Substitutions in a nanobody against the HicA toxin

A binder at this site on HicA, the toxin of a Fibrobacter toxin-antitoxin system, faces a chemically mixed surface. Aliphatic and aromatic side chains lie among arginines, a lysine and a glutamate, so covering nonpolar groups has to be balanced against keeping charges paired or in water. All structures and binding outcomes described here are computed predictions, not measurements.

Target sequence: MFYFSKNREINDFCNELVNSHLWEYSRRGKHISIKRTIKETTLNLTVPTTPSDPDAALRFRNKYRRLIRQYLIDNNIISA

Starting nanobody: QVQLVETGGGLVQAGGSLRLSCATSGFEIFDFPMGWYRQAPGKERELVASIRRRGTADYADSVKGRFTISRDNAKNTISLEMNSLKPDDTAVYYCNIILARGMTLDNWGQGTQVTVSS

The two are predicted to dock like this:
Amino acid sequence: MFYFSKNREINDFCNELVNSHLWEYSRRGKHISIKRTIKETTLNLTVPTTPSDPDAALRFRNKYRRLIRQYLIDNNIISA
Amino acid sequence: QVQLVETGGGLVQAGGSLRLSCATSGFEIFDFPMGWYRQAPGKERELVASIRRRGTADYADSVKGRFTISRDNAKNTISLEMNSLKPDDTAVYYCNIILARGMTLDNWGQGTQVTVSS
């Protein structure tokens, strides 16, 4: 179990992804990310550690979905 | 655009069996967990079975012991073997890529209708 964010929903979401063994916790200084390497592509998503807005968890989950969707498009797995 | 193609549905009597298939062209299914979902009229779409990259499967309580999800690497397909079917299993069945718990791609196929008569 890693610390990702003061926002509990974001923290739980990121820990579920890491616990799946598909994603990794990554830290560079104060910046915390989730990372995943698929073949030769590294997917990286910076985690908001102290978000103050009420929709932060929703926006983070949407960024995650867009990141995966773009990867799938770039690799001709789905169409834009 | 439809990215996943579901086949294998039909009309069967209670106690019968069906095998559904989910196929795509042009991608390897092993990079992501996959799930079978179903939606009965007037109900929300629900996850009935999932399979992880390494083949570990999970099932909804309502289908446990009756349904089996599997991967076929040679055919690049995900299958759902359904045994001991009940009228309550009547639904349109869909497959999708699981991005996280409770999250799939926003695009769904047309699905395949399963109708179980008494």
């Amino acid at each position: 179990m890693f610390y990702f964010s003061k926002n509990r929903e974001i923290n739980d979401f990121c820990n579920e992804l890491v616990n799946s063994h598909l994603w990794e916790y990554s830290r560079r200084g104060k910046h915390i990310s989730i990372k995943r390497t698929i073949k030769e592509t590294t997917l990286n998503l910076t985690v908001p550690t102290t978000p103050s807005d009420p929709d932060a968890a929703l926006r983070f989950r949407n960024k995650y979905r867009r990141l995966i969707r773009q990867y799938l498009i770039d690799n001709n797995i789905i169409s834009a | 655009q439809v990215q996943l193609v579901e086949t294998g549905g039909g009309l069967v009597q209670a106690g019968g069996s069906l095998r559904l298939s989910c196929a795509t062209s042009g991608f390897e299914i092993f990079d992501f967990p996959m799930g079978w979902y179903r939606q009965a009229p007037g109900k929300e779409r629900e996850l009935v079975a999932s399979i992880r990259r390494r083949g570990t499967a999970d099932y909804a309580d309502s289908v446990k012991g009756r349904f089996t999800i599997s991967r076929d690497n040679a055919k690049n397909t995900i299958s759902l073997e359904m045994n001991s079917l009940k009228p309550d299993d009547t639904a349109v069945y869909y497959c999708n890529i699981i991005l996280a718990r409770g999250m799939t791609l926003d695009n769904w196929g047309q699905g395949t209708q399963v109708t179980v008569s008494s």

Residues are numbered sequentially along each chain, not by an antibody scheme. Each design makes one substitution in the incumbent, the best design so far, and is compared with it.

The first design is P33I in CDR1, where the proline has no lasting contact with the target. The substitution is predicted to be harmless, and the starting design remains the incumbent. Ile33 reaches target Leu22 and binder Arg54 meets target His21, but binder Phe32 and Met103 lose target Ile68 and Phe13, respectively. The gains and losses may simply cancel.

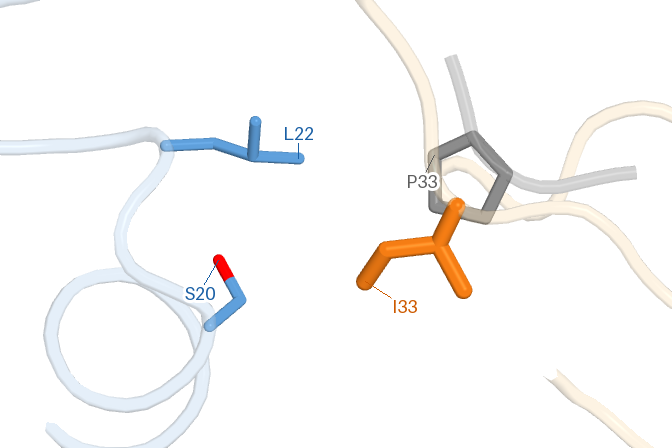
P33I near target Ser20 and Leu22, with the old side chain in gray, the new one in orange and target residues in blue. Here and below, any dashes link polar atoms that lie close in one sampled model; only those that persist from model to model count as bonds in the text.

A100G removes the CDR3 methyl group that rests against target Phe13. Predicted affinity decreases sharply, and the complex can no longer be modelled with confidence. Glycine probably both leaves a nonpolar gap and loosens the loop.

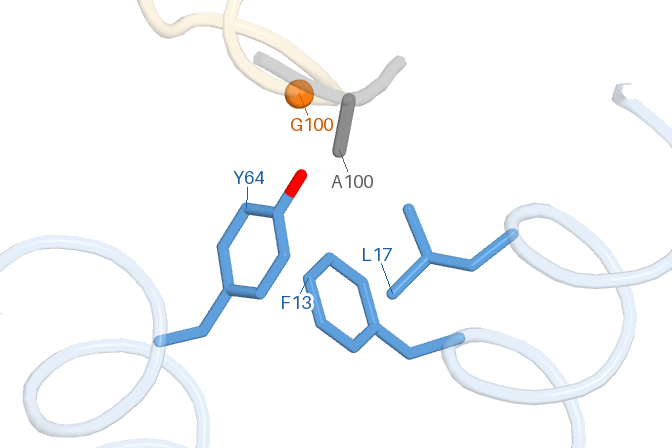
A100G with target Phe13, Leu17 and Tyr64.

Next door, binder Arg101 lies against target Glu16 and forms a salt bridge with it. R101Y is computed to be unfavorable. The tyrosine hydrogen-bonds to Glu16 through its backbone, which seems a poor substitute for the fit and pairing of the arginine side chain.

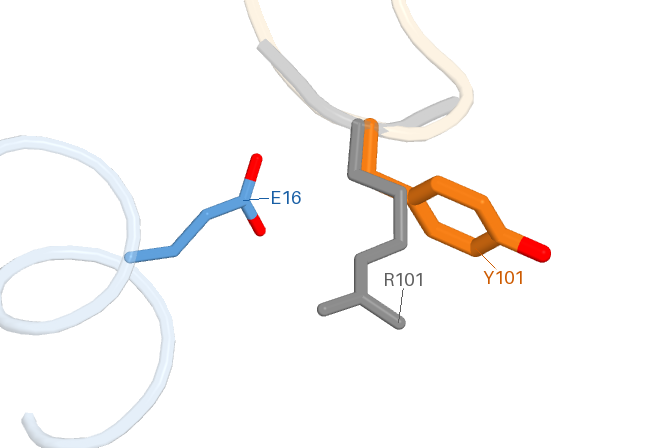
R101Y beside target Glu16.

R52S shortens a CDR2 side chain that only grazes target Ser20. Predicted affinity is essentially unchanged, and the incumbent stays. Serine makes no persistent contact, suggesting that the arginine contributes little in this pose.

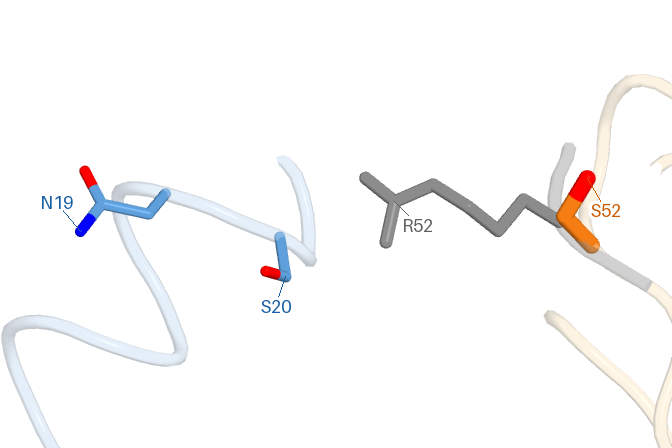
R52S with target Asn19 and Ser20.

L105K puts a charge in CDR3 where leucine nestles against target Leu72 and Ile78. The result is a large predicted loss, with no reliable binding pose. Those nonpolar neighbors would offer an ammonium group little in return for the water it sheds.

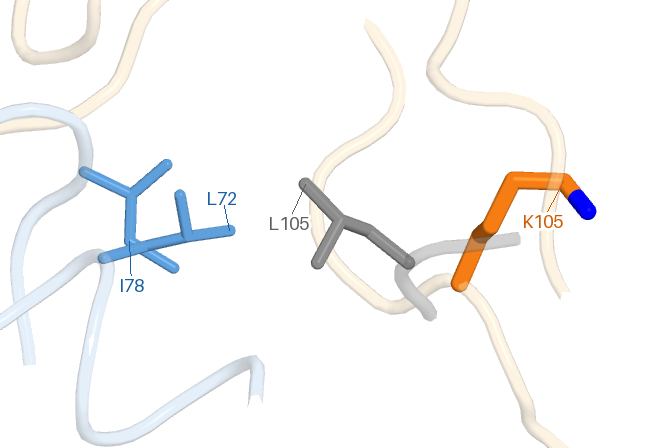
L105K, overlaid on the incumbent's pose, with target Leu72 and Ile78.

L105Y offers the same pair of target residues an aromatic ring in place of leucine. The modelled interface deteriorates. Tyr105 keeps Ile78 but loses Leu72, which binder Ile97 now touches. A flat, hydroxyl-tipped ring probably fits here less well than a branched aliphatic chain.

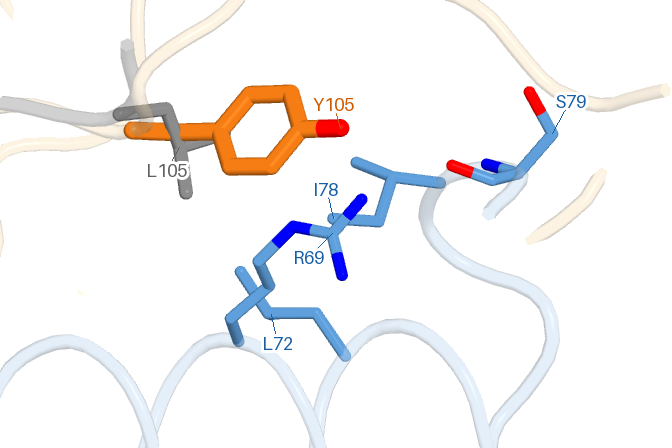
L105Y among target Arg69, Leu72, Ile78 and Ser79.

T104P replaces a CDR3 threonine that merely brushes target Arg65. This brings a predicted gain, and the design becomes the incumbent. The proline has no stable target contact of its own. Elsewhere, binder Ala100 meets target Tyr64 and binder Gln1 gains a backbone-to-backbone hydrogen bond with target Asn76, while binder Asp106 loses its salt bridge to Arg65. Proline restricts backbone rotation, so it may help by holding the loop in a suitable shape.

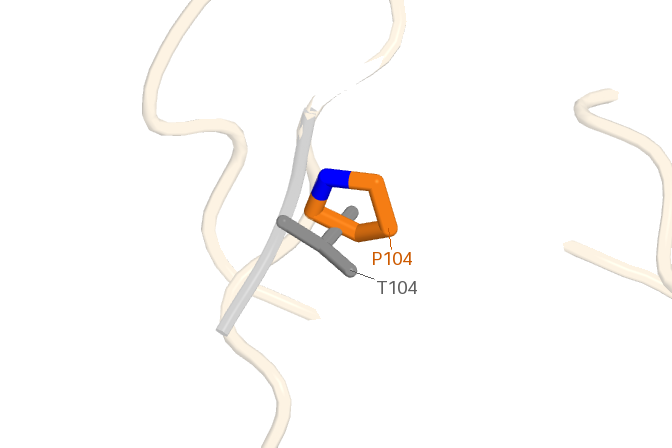
T104P, with no target residue close enough to be drawn.

In this incumbent, CDR3 residue Leu99 contacts target Ile68 and hydrogen-bonds through its backbone to target Tyr64. L99R is computed to be highly unfavorable and leaves the binder's placement uncertain. A long, charged side chain probably cannot reproduce leucine's nonpolar fit, and nearby target arginines could repel it.

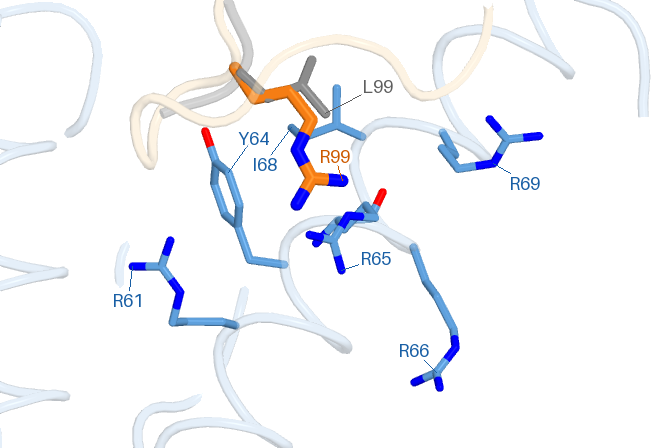
L99R, overlaid on the incumbent's pose, with target Tyr64, Ile68 and the surrounding arginines.

L105S makes position 105 small and polar, replacing a leucine that now leans on target Ile78 alone. Predicted affinity decreases. Serine holds no contact, and binder Gln1 loses its bond to target Asn76, although binder Pro104 and Asp106 gain polar contacts with target Arg65. Taken with lysine and tyrosine, this suggests that the position prefers aliphatic bulk.

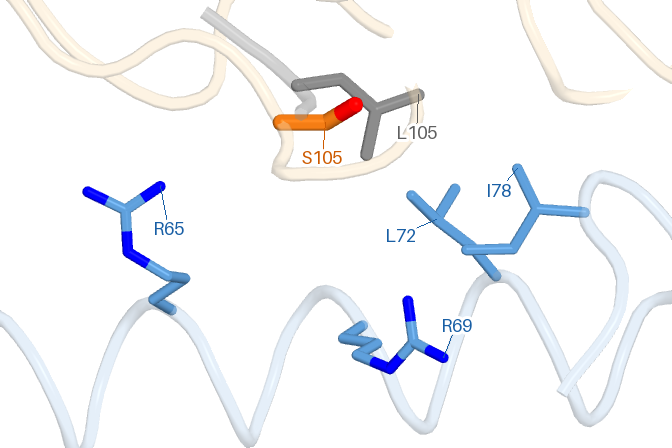
L105S with target Arg65, Arg69, Leu72 and Ile78.

D31E lengthens a CDR1 acid that touches target Ile38 and makes a backbone hydrogen bond to target Arg36. The computed effect is neutral, so it is not kept. Glu31 retains these contacts and adds a salt bridge to Arg36, and binder Phe32 gains target Tyr71. However, binder Gln1 and Val2 lose backbone bonds to target Asn76 and Ile77, and Ala100 leaves Tyr64, which may offset the additions.

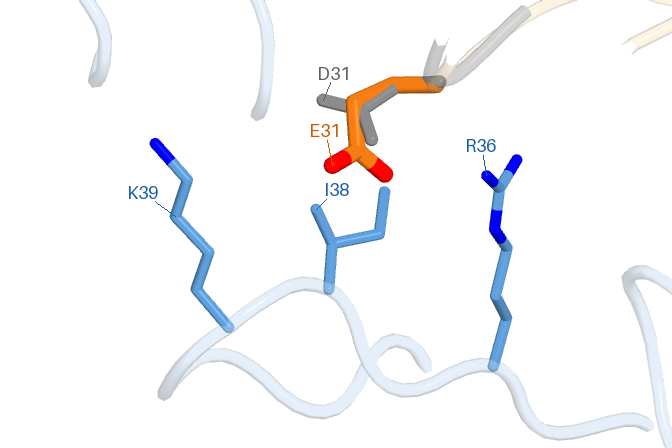
D31E with target Arg36, Ile38 and Lys39.

L99V shortens the binder leucine that sits by target Tyr64 and Ile68 while keeping it nonpolar. Predicted affinity falls steeply, and no trustworthy pose emerges. Valine has less reach and branches closer to the backbone. Since arginine fares poorly too, the position probably depends on leucine's shape as well as its hydrophobicity.

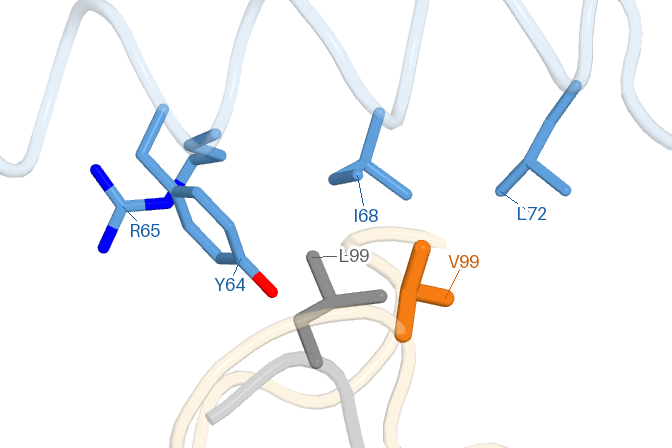
L99V, overlaid on the incumbent's pose, with target Tyr64, Arg65, Ile68 and Leu72.

D106E extends a CDR3 acid that in the incumbent forms a salt bridge with target Arg69. It is predicted to be harmless but no improvement, and is set aside. Glu106 only skims target Arg65 and Arg69, while binder Arg52 gains a hydrogen bond to the backbone of target Asn19. The lost salt bridge may be worth little, or the new bond may compensate.

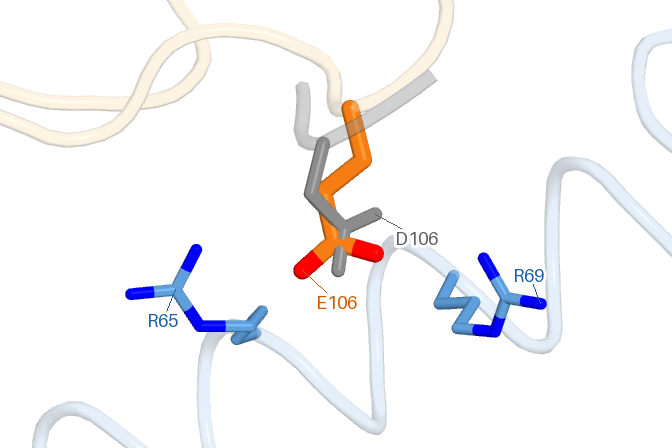
D106E with target Arg65 and Arg69.

G102L adds a side chain to a CDR3 glycine that makes only glancing contact with target Arg61. A large predicted loss follows, and the pose becomes unreliable. The contacts do not explain this, but the loop may need a backbone conformation that glycine adopts more easily than leucine.

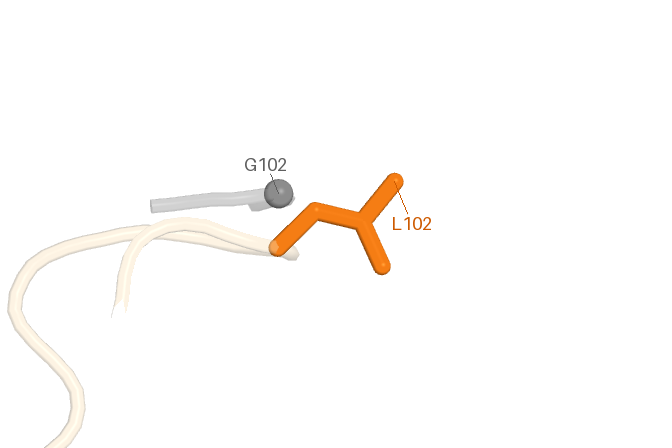
G102L, with no target residue near enough to be drawn.

E28D shortens a CDR1 acid that forms a salt bridge with target Lys39. The modelled interface improves greatly, and this design, which also carries T104P, becomes the incumbent. Asp28 keeps the salt bridge. Binder Pro33 shifts from target Leu22 to His21, the backbone of binder Ile98 hydrogen-bonds to His21, and binder Arg52 bonds to the backbone of target Asn19. The shorter link to Lys39 may reseat the nanobody so that all three CDRs engage this stretch of the target.

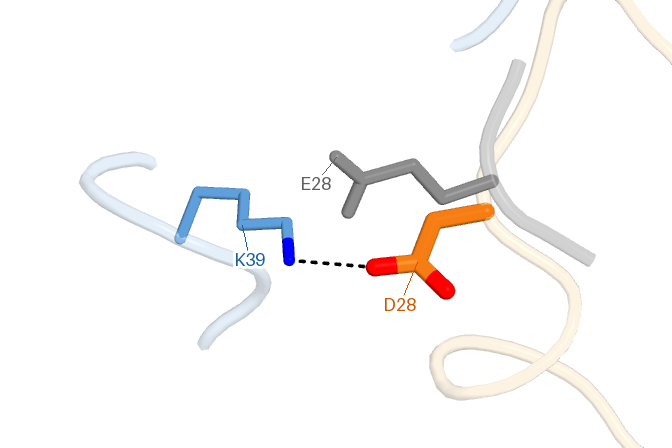
E28D beside target Lys39.

Binder Arg53, in CDR2, rests against target Leu22 and lies close to the like charge of target Arg36. R53V, which removes that charge, is predicted to be harmful. Valine keeps Leu22, and binder Phe32, Arg101 and Leu105 gain contacts, but Gln1 and Val2 lose their hydrogen bonds to target Asn76, Ile77 and Ser79. Any relief from repulsion seems outweighed by a shift that detaches the binder's N-terminus.

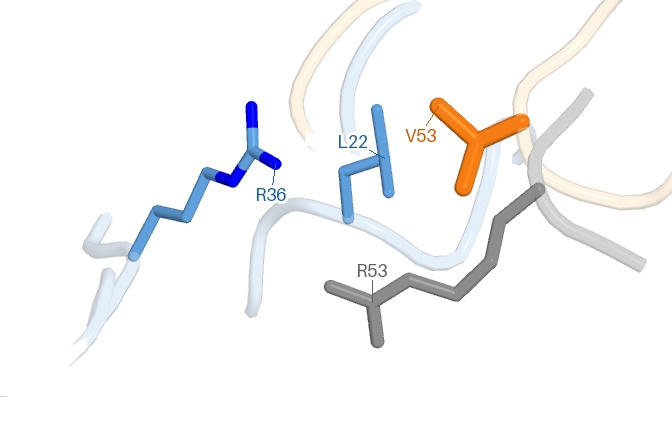
R53V with target Leu22 and Arg36.

R101K keeps the charge of a binder arginine that now lies along target Glu16 and makes a backbone hydrogen bond to target Arg61. Predicted affinity decreases markedly. Lysine still touches Glu16, but the Arg61 bond disappears, binder Arg52 loses target Asn19 and Ser20, and Pro33 slips from His21 back to Leu22. With tyrosine also unfavorable, arginine's length and flat guanidinium group probably matter beyond charge alone.

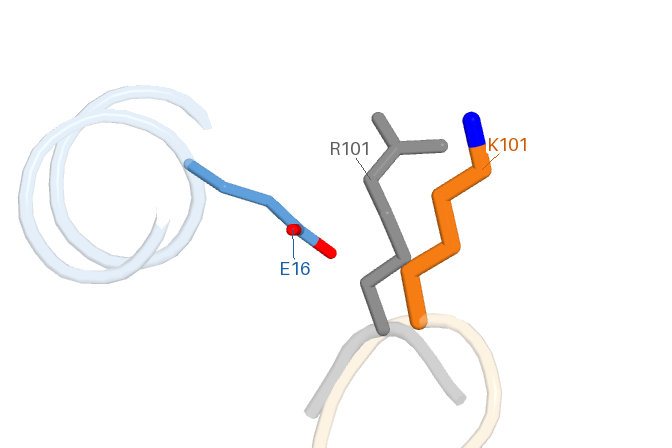
R101K beside target Glu16.

The best design overall is E28D+T104P. It shows a large predicted gain over the starting nanobody, and its interface is modelled with confidence.

Final sequence: QVQLVETGGGLVQAGGSLRLSCATSGFDIFDFPMGWYRQAPGKERELVASIRRRGTADYADSVKGRFTISRDNAKNTISLEMNSLKPDDTAVYYCNIILARGMPLDNWGQGTQVTVSS

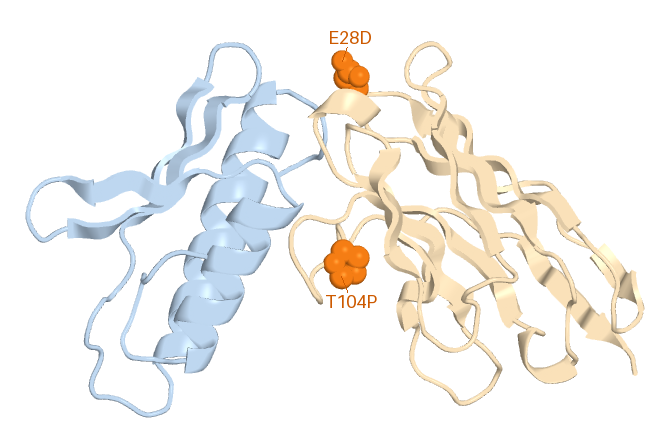
The final complex, with the target in pale blue, the binder in pale orange and the side chains of binder Asp28 and Pro104 as orange spheres.

Against this target, the predictions favor a well-fitted nonpolar CDR3: Leu99 against target Ile68, Ala100 against Phe13 and Tyr64, and Leu105 against Ile78. They favor Gly102 and Pro104, probably for loop shape, arginine at binder position 101 beside target Glu16, and the shorter acid, Asp28, paired with target Lys39. Binder Arg53 is preferred to valine on target Leu22 despite the neighboring positive charge. Binder Gln1, Val2, Phe27, Phe32, Ile98 and Met103 also carry the modelled interface, though no substitution tests them. Positions 31, 33, 52 and 106 tolerate the replacements tried, without predicted benefit.

The predictions disfavor positive charge or smaller side chains at binder positions 99 and 105, tyrosine at 101 or 105, glycine at 100 and bulk at 102. Even conservative substitutions such as L99V and R101K are computed to be costly, so side-chain length and shape deserve as much attention here as chemical class.